Designing a nanobody against the ribosomal silencing factor RsfS

The target is the ribosomal silencing factor RsfS from candidate-phyla bacteria, and the binder is a nanobody of 114 residues. None of these nanobodies has been made or assayed; all structures and outcomes are computed.

Target sequence: MTTTRKTPPEGEELARLIALCLDEGKAEEVVALDLRGIAAMSDYFVIASGVTENHVRALCERIERDLAPRGAKPLHREGLETWNWVLLDYFDVVVHIFRRPVRRYYDLERLWGDAPALELGL

Starting nanobody: QVQLQESGGGLVQAGGSLRLSCAASGSIFSFDPMGWYRQAPGKQREFVAISILSLPYYAGSVKGRFTISRDNAKNTVYLQMNSLEPEDTAVYYCNVYQGGTNYWGQGTQVTVSA

Folding the sequences together gives this model.
Amino acid sequence: MTTTRKTPPEGEELARLIALCLDEGKAEEVVALDLRGIAAMSDYFVIASGVTENHVRALCERIERDLAPRGAKPLHREGLETWNWVLLDYFDVVVHIFRRPVRRYYDLERLWGDAPALELGL
Amino acid sequence: QVQLQESGGGLVQAGGSLRLSCAASGSIFSFDPMGWYRQAPGKQREFVAISILSLPYYAGSVKGRFTISRDNAKNTVYLQMNSLEPEDTAVYYCNVYQGGTNYWGQGTQVTVSA
């Protein structure tokens, strides 16, 4: 049961909500990394793959539509011209959505190989 | 193949500032993360700062004192280091993270005297 509040989600709660949005949108390989012990700027990365450029766009739009009523909006967006690697900056959480081949090339999640992954239950 | 050339290291008193530069050439893309690591004598190389797309990330020990910036037109990344402490003494390495692999420059020595 979700309690309706006007307080925007943040931190781990926000990361889990975004991961759920991505899973509901059929994103592939959804991973949430806990960076709090490694990097001081953002607390979590949420990383996922879309199958096509249109799928990546749809995933990004789903996140923004689902989170806006909860009072969470991205501070910054990047990659919206190509939809190959999209970044949505929610301050505590940074979302990275890739087309699958682009994700494999950059291999961003191995950049911080020590970061623990959240158990998402997906 | 990418090549990295650091500059700007030197000797500075505690509380002082230095600005490091790193020019990248060869096969580099503006989306490849670029950043800085450091290695003090007898210690492992440790993360300092990285630019992922337009977003900077910092190790906790340098946040608020160091600022990374990137000029994609010049394929150059900078590290502005303020309020330097003796514990910041290390060889500073520029890096690019390309295709799951870190590539390193030769390093530039930063020495902070008490």

Residues are numbered sequentially along each chain, without an antibody numbering scheme. In the starting design, the binder's CDR2 loop lies across the target's strands, around Phe45, Glu78, Trp85 and Leu87. CDR1 reaches the helical target residue Tyr106, and CDR3 meets the target loop carrying Asp107 and Leu111. Each candidate makes one mutation in the parent sequence, the best design so far, and is compared with it.

1. What does Ile52Glu do in CDR2? Result: predicted binding is weaker. The isoleucine nestles among target Phe45, Trp85, Leu108, Leu111 and Trp112. Glutamate hydrogen-bonds to target His96 and Trp112 but loses Phe45 and Leu111. The new bonds probably cannot repay the cost of burying a charge among hydrophobic residues.

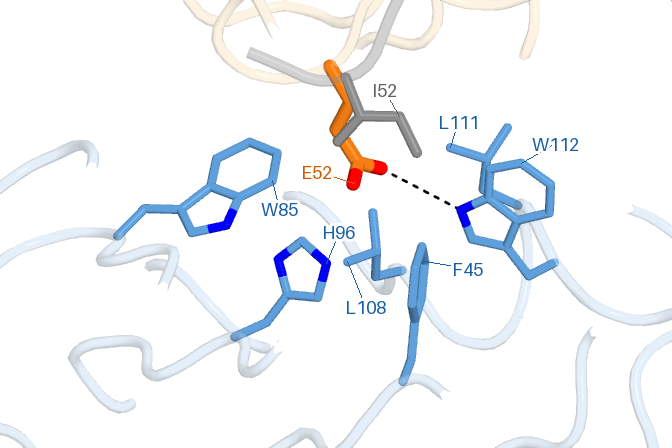
Ile52Glu among target Phe45, Trp85, His96, Leu108, Leu111 and Trp112, with the old side chain gray, the new one orange and target residues blue. Dashes in these pictures mark polar contacts in a single prediction; some don't hold up in repeat predictions, and the text doesn't count them.

2. How does Leu53Ser, next door, fare? Result: it comes out behind in the prediction. Leucine rests against target Glu78, Trp85 and Leu87, whereas serine offers only a hydrogen bond to Glu78. Binder Ser54 also loses its backbone hydrogen bond to that glutamate. Serine seems too small and polar to cover this surface.

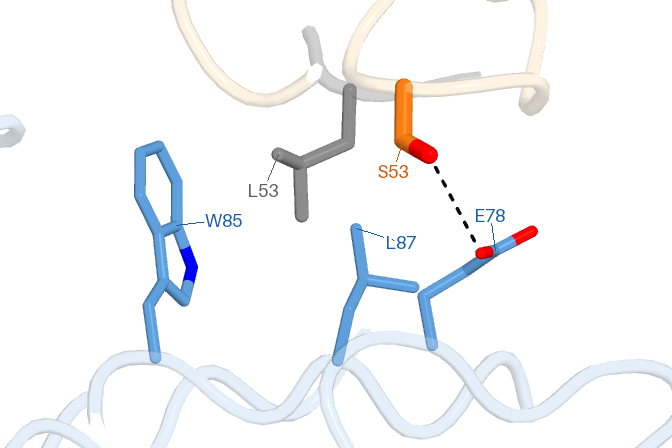
Leu53Ser with target Glu78, Trp85 and Leu87.

3. What follows from Pro56Ile, also in CDR2? Result: the candidate is predicted to bind far more weakly. Proline only grazes target Met41, yet with isoleucine the complex cannot be modelled reliably. Proline restricts the backbone, so it may hold the loop in the shape its neighbors need.

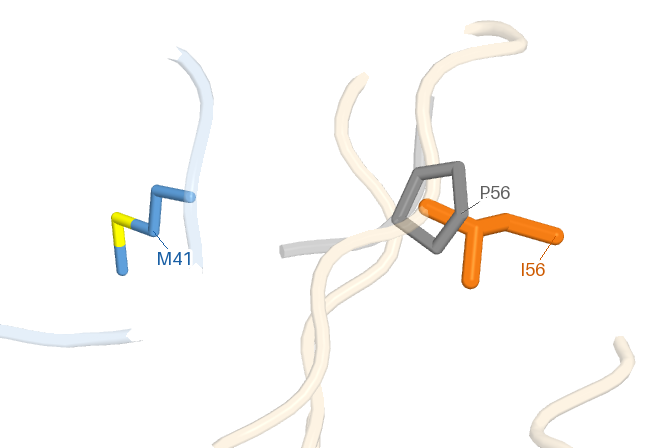
Pro56Ile beside target Met41.

4. What is the effect of Asp32Asn in CDR1? Result: predicted binding is essentially unchanged, and the parent sequence stays. Aspartate brushes target Tyr105 and Tyr106, and asparagine brushes only Tyr106. With so little contact, the charge appears to matter little.

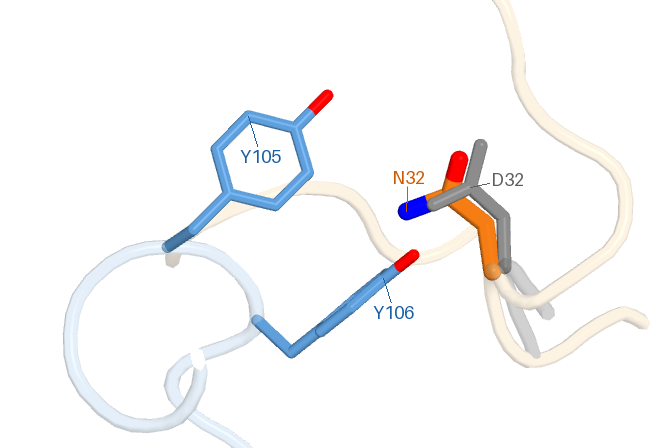
Asp32Asn near target Tyr105 and Tyr106.

5. Where does Ile50Leu in CDR2 lead? Result: the candidate is predicted to bind more weakly. Isoleucine touches target Leu111 and Trp112, while leucine keeps only Trp112. Binder Ile52 also loses target Phe45, Leu108 and Trp112. The two isomers differ in where they branch, which is apparently enough to loosen this hydrophobic cluster.

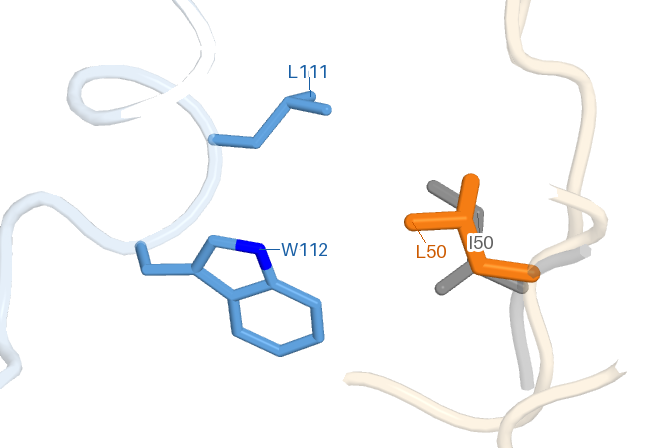
Ile50Leu with target Leu111 and Trp112.

6. What happens with Asn102Asp in CDR3? Result: predicted binding is much weaker. Asparagine only skims target Leu111, and aspartate forms a salt bridge with target Arg110. Elsewhere, binder Phe31, Ile50 and Ile52 lose target Trp85, Trp112 and Phe45, respectively. The charge pair may draw the nanobody away from its hydrophobic footing.

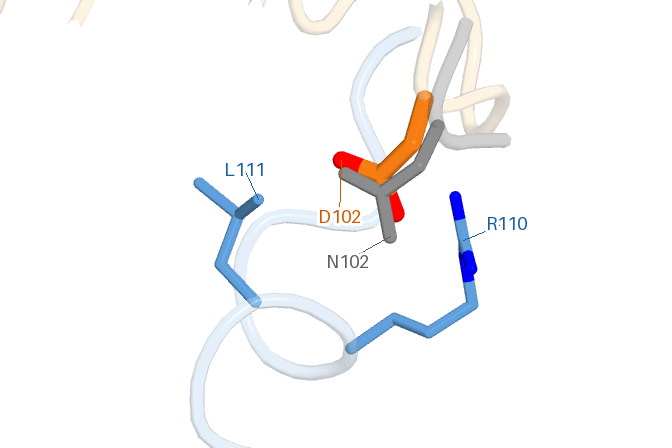
Asn102Asp near target Arg110 and Leu111.

7. How does Phe31Asn in CDR1 compare? Result: it is predicted to bind more tightly and becomes the parent sequence. Asparagine lies against target Trp85 and Tyr106, as phenylalanine did, and binder Asp32 gains a hydrogen bond to target Tyr105. The smaller side chain may let CDR1 settle against the helix.

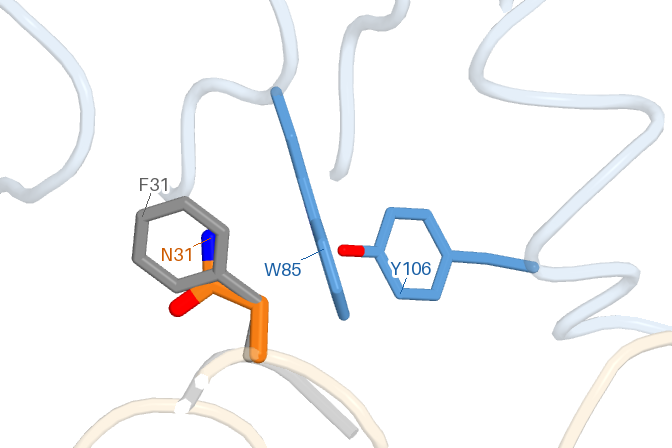
Phe31Asn with target Trp85 and Tyr106.

8. What does Tyr57Arg change in CDR2? Result: it comes out level in the prediction and is not kept. Tyrosine contacts target Met41 and Phe45. Arginine keeps Met41, forms a salt bridge with target Asp89, and hydrogen-bonds to target Ser42 and the Phe91 backbone. It gives up Phe45, however, and binder Ile50 and Ile52 lose target Leu111. Polar gains and hydrophobic losses seem to cancel.

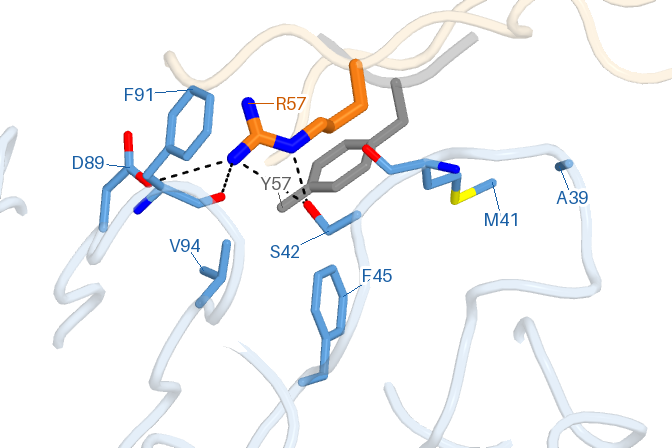
Tyr57Arg with target Met41, Ser42, Phe45, Asp89 and Phe91.

9. And Tyr97Arg, in CDR3? Result: the candidate comes out far behind in the prediction. Tyrosine leans on target Asp107 and Leu111 and hydrogen-bonds to their backbones. Arginine makes a salt bridge with Asp107 but also sits close to the positively charged target Arg110, and binder Ile52 loses target Phe45 and Leu111. Repulsion and disturbed packing plausibly outweigh the salt bridge.

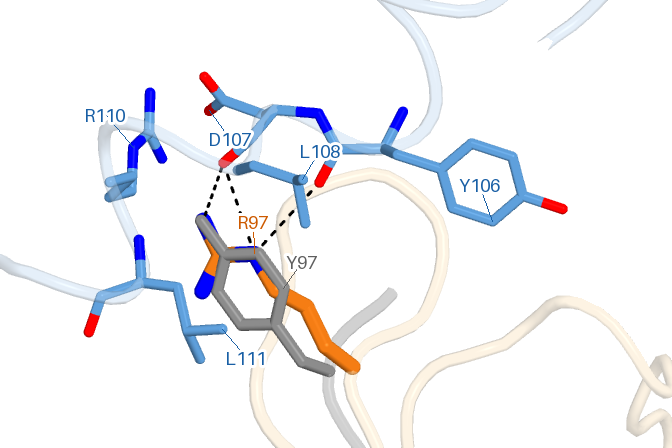
Tyr97Arg with target Tyr106, Asp107, Arg110 and Leu111.

10. What comes of Leu53Trp? Result: predicted binding is weaker. Tryptophan keeps leucine's partners, target Glu78, Trp85 and Leu87, and adds Gly79. But CDR1 rearranges its contacts, with binder Asp32 bonding to target Tyr106 instead of Tyr105, and binder Ile52 loses target Leu111. The bulky ring may displace its neighbors.

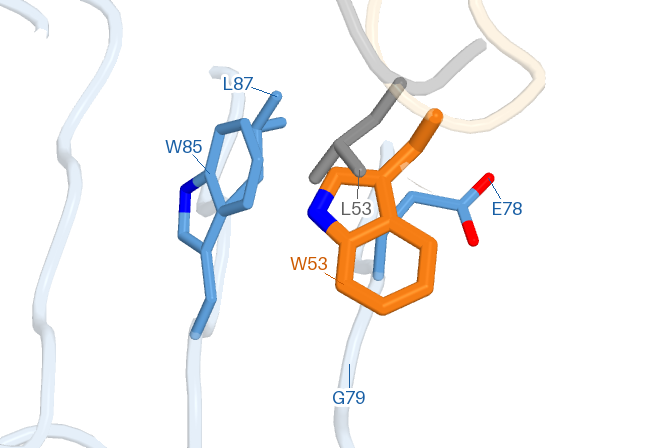
Leu53Trp with target Glu78, Gly79, Trp85 and Leu87.

11. How does Tyr57Phe turn out? Result: it comes out ahead in the prediction and is carried forward alongside Phe31Asn. Without the hydroxyl, the ring keeps target Phe45 and trades Met41 for Val94. A wholly nonpolar ring probably sits more comfortably against these hydrophobic strand residues.

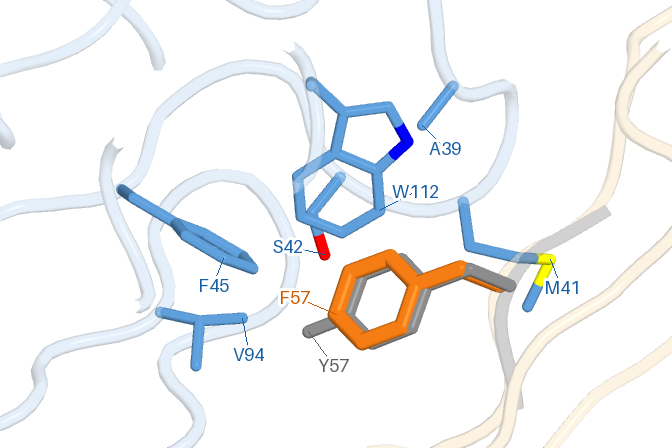
Tyr57Phe with target Met41, Phe45 and Val94.

12. What difference does Leu53Ile make? Result: the candidate is predicted to bind more weakly. Isoleucine meets the same target residues, Glu78, Trp85 and Leu87. However, binder Ile52 loses target Leu108, and binder Ser54 loses its backbone bond to Glu78. Branching close to the backbone may nudge the loop out of position.

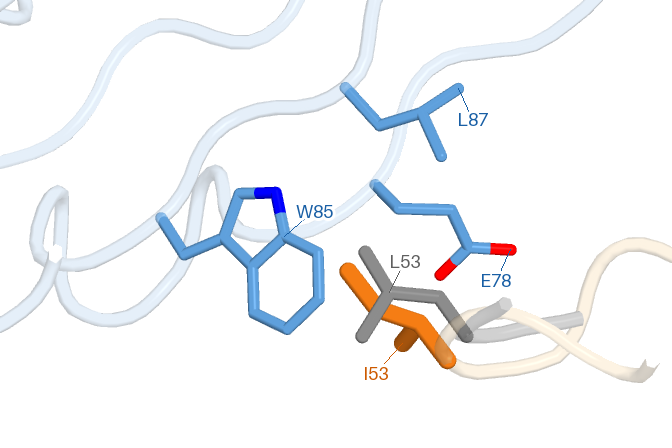
Leu53Ile with target Glu78, Trp85 and Leu87.

13. What about Phe57Trp? Result: it comes out behind in the prediction. Tryptophan retains target Phe45 and Val94 and adds Met41 and Ser42, so the contacts do not explain the decline. Touching more of the target is no guarantee of a better fit.

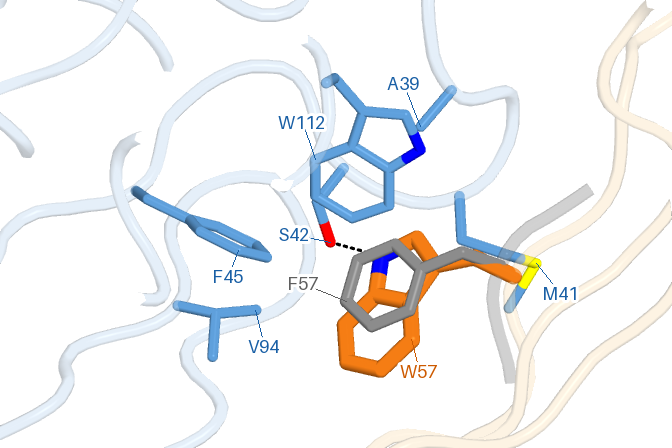
Phe57Trp with target Met41, Ser42, Phe45 and Val94.

14. What does Asn102His do in CDR3? Result: predicted binding is stronger, and the mutation joins the parent sequence. Here asparagine has no lasting contact with the target, whereas histidine rests on target Leu111 and hydrogen-bonds to its backbone. It appears to add a foothold without the disruption seen with aspartate.

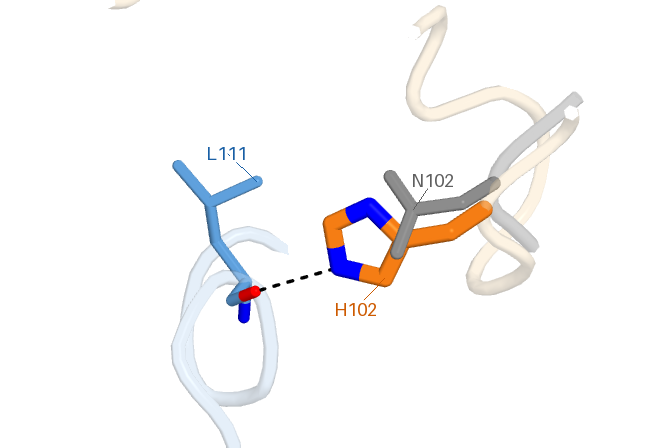
Asn102His beside target Leu111.

15. How does Gly99Gln fare in the same loop? Result: predicted binding is about the same, so glycine stays. Glutamine turns a glancing approach to target Tyr105 into a real contact, but binder Asp32 loses its hydrogen bond to that tyrosine. One interaction may simply replace the other.

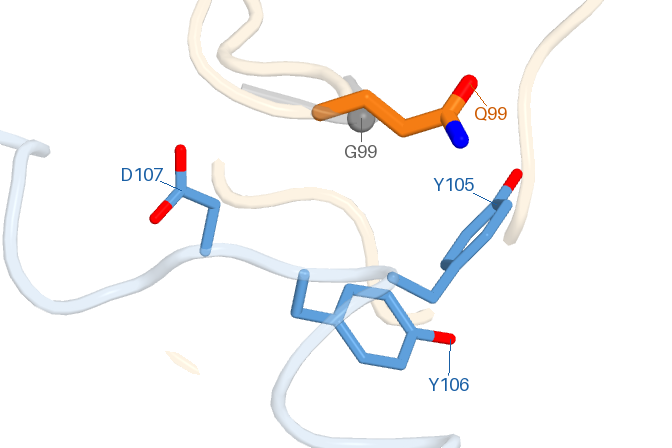
Gly99Gln near target Tyr105, Tyr106 and Asp107.

16. What is the effect of Tyr97Phe? Result: the prediction shows no real difference, and tyrosine is retained. Phenylalanine gives up the hydrogen bond to the target's Asp107 backbone, stays against Asp107 and Leu111, and adds Arg110. Together with the arginine candidate, this suggests that an uncharged ring matters more than the hydroxyl.

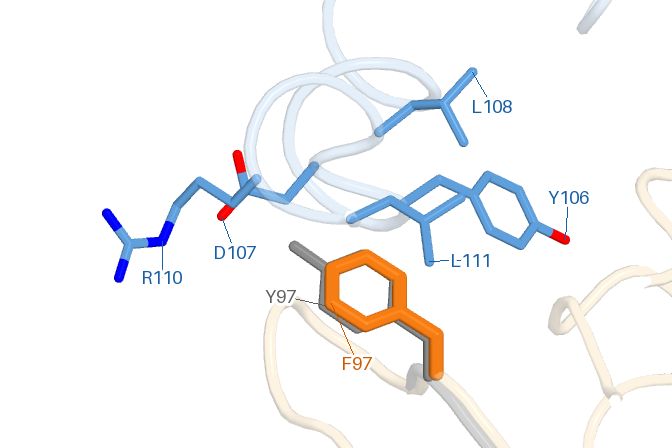
Tyr97Phe with target Asp107, Arg110 and Leu111.

17. Where does Leu53His lead? Result: the candidate is predicted to bind more weakly. Histidine keeps target Glu78, Trp85 and Leu87 and adds a hydrogen bond to the Trp85 backbone. Meanwhile, binder Ser54 loses its hydrogen bonds to target His76 and Glu78, probably a poor exchange.

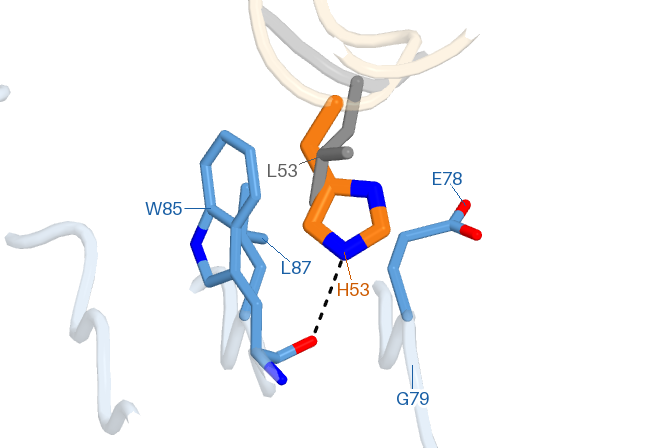
Leu53His with target Glu78, Trp85 and Leu87.

18. What happens with Leu55Pro in CDR2? Result: predicted binding is weaker. Leucine spans target Leu87, Asp89 and Val94, while proline touches only Leu87 and Glu78. Binder Ser54 also loses its backbone bond to Glu78. Proline's short reach and constrained backbone may both contribute.

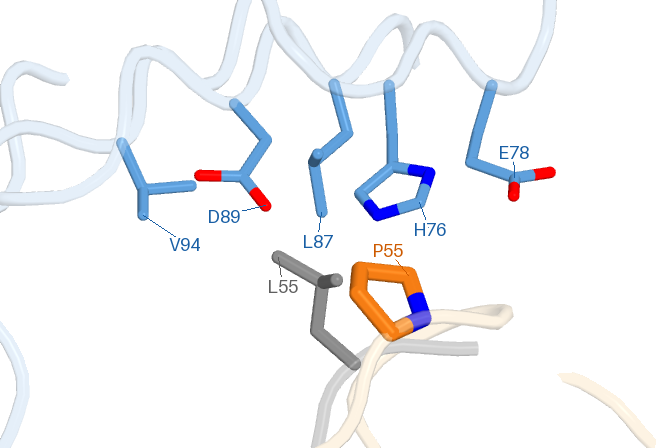
Leu55Pro with target Glu78, Leu87, Asp89 and Val94.

The best design overall is candidate 14, which carries Phe31Asn+Tyr57Phe+Asn102His. It is predicted to bind far more tightly than the starting nanobody, and its interface is modelled with confidence.

Final nanobody: QVQLQESGGGLVQAGGSLRLSCAASGSIFSNDPMGWYRQAPGKQREFVAISILSLPFYAGSVKGRFTISRDNAKNTVYLQMNSLEPEDTAVYYCNVYQGGTHYWGQGTQVTVSA

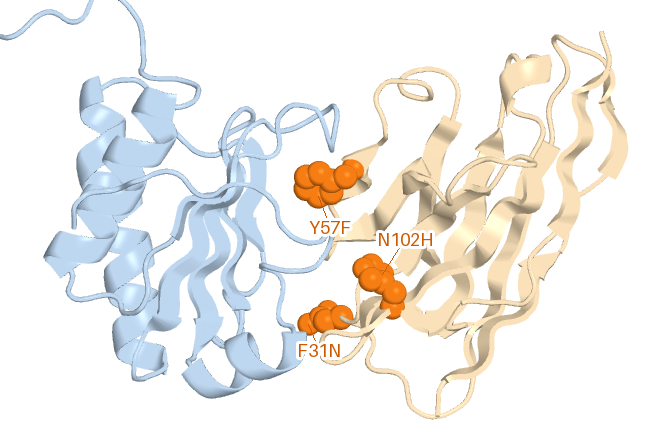
The final complex, with the target pale blue, the binder pale orange and side chains that differ from the start as orange spheres.

What does this target want from a binder? The predictions favor a closely fitted, largely hydrophobic CDR2. Binder Ile50 and Ile52 together cover target Phe45, Trp85, Leu108, Leu111 and Trp112. Binder Leu53, preferred to every replacement tried, lies over target Glu78, Trp85 and Leu87, and binder Leu55 and Phe57 extend the cover to target Val94. Binder Pro56 is best retained despite its minimal contact. Polar anchors come from binder Ser54, bonded to target His76 and Glu78, and from the backbone of binder Tyr58, bonded to target Ala40.

Around that core, the predictions favor a small polar asparagine at binder position 31, an uncharged aromatic ring at 97 and histidine at 102, the last two against target Leu111. They disfavor glutamate at 52, tryptophan at 53 or 57, proline at 55, and even swaps between leucine and isoleucine at 50 and 53. None of the new salt bridges improves predicted binding, and each comes with lost hydrophobic contacts, so the predictions favor preserving that packing over adding charge pairs.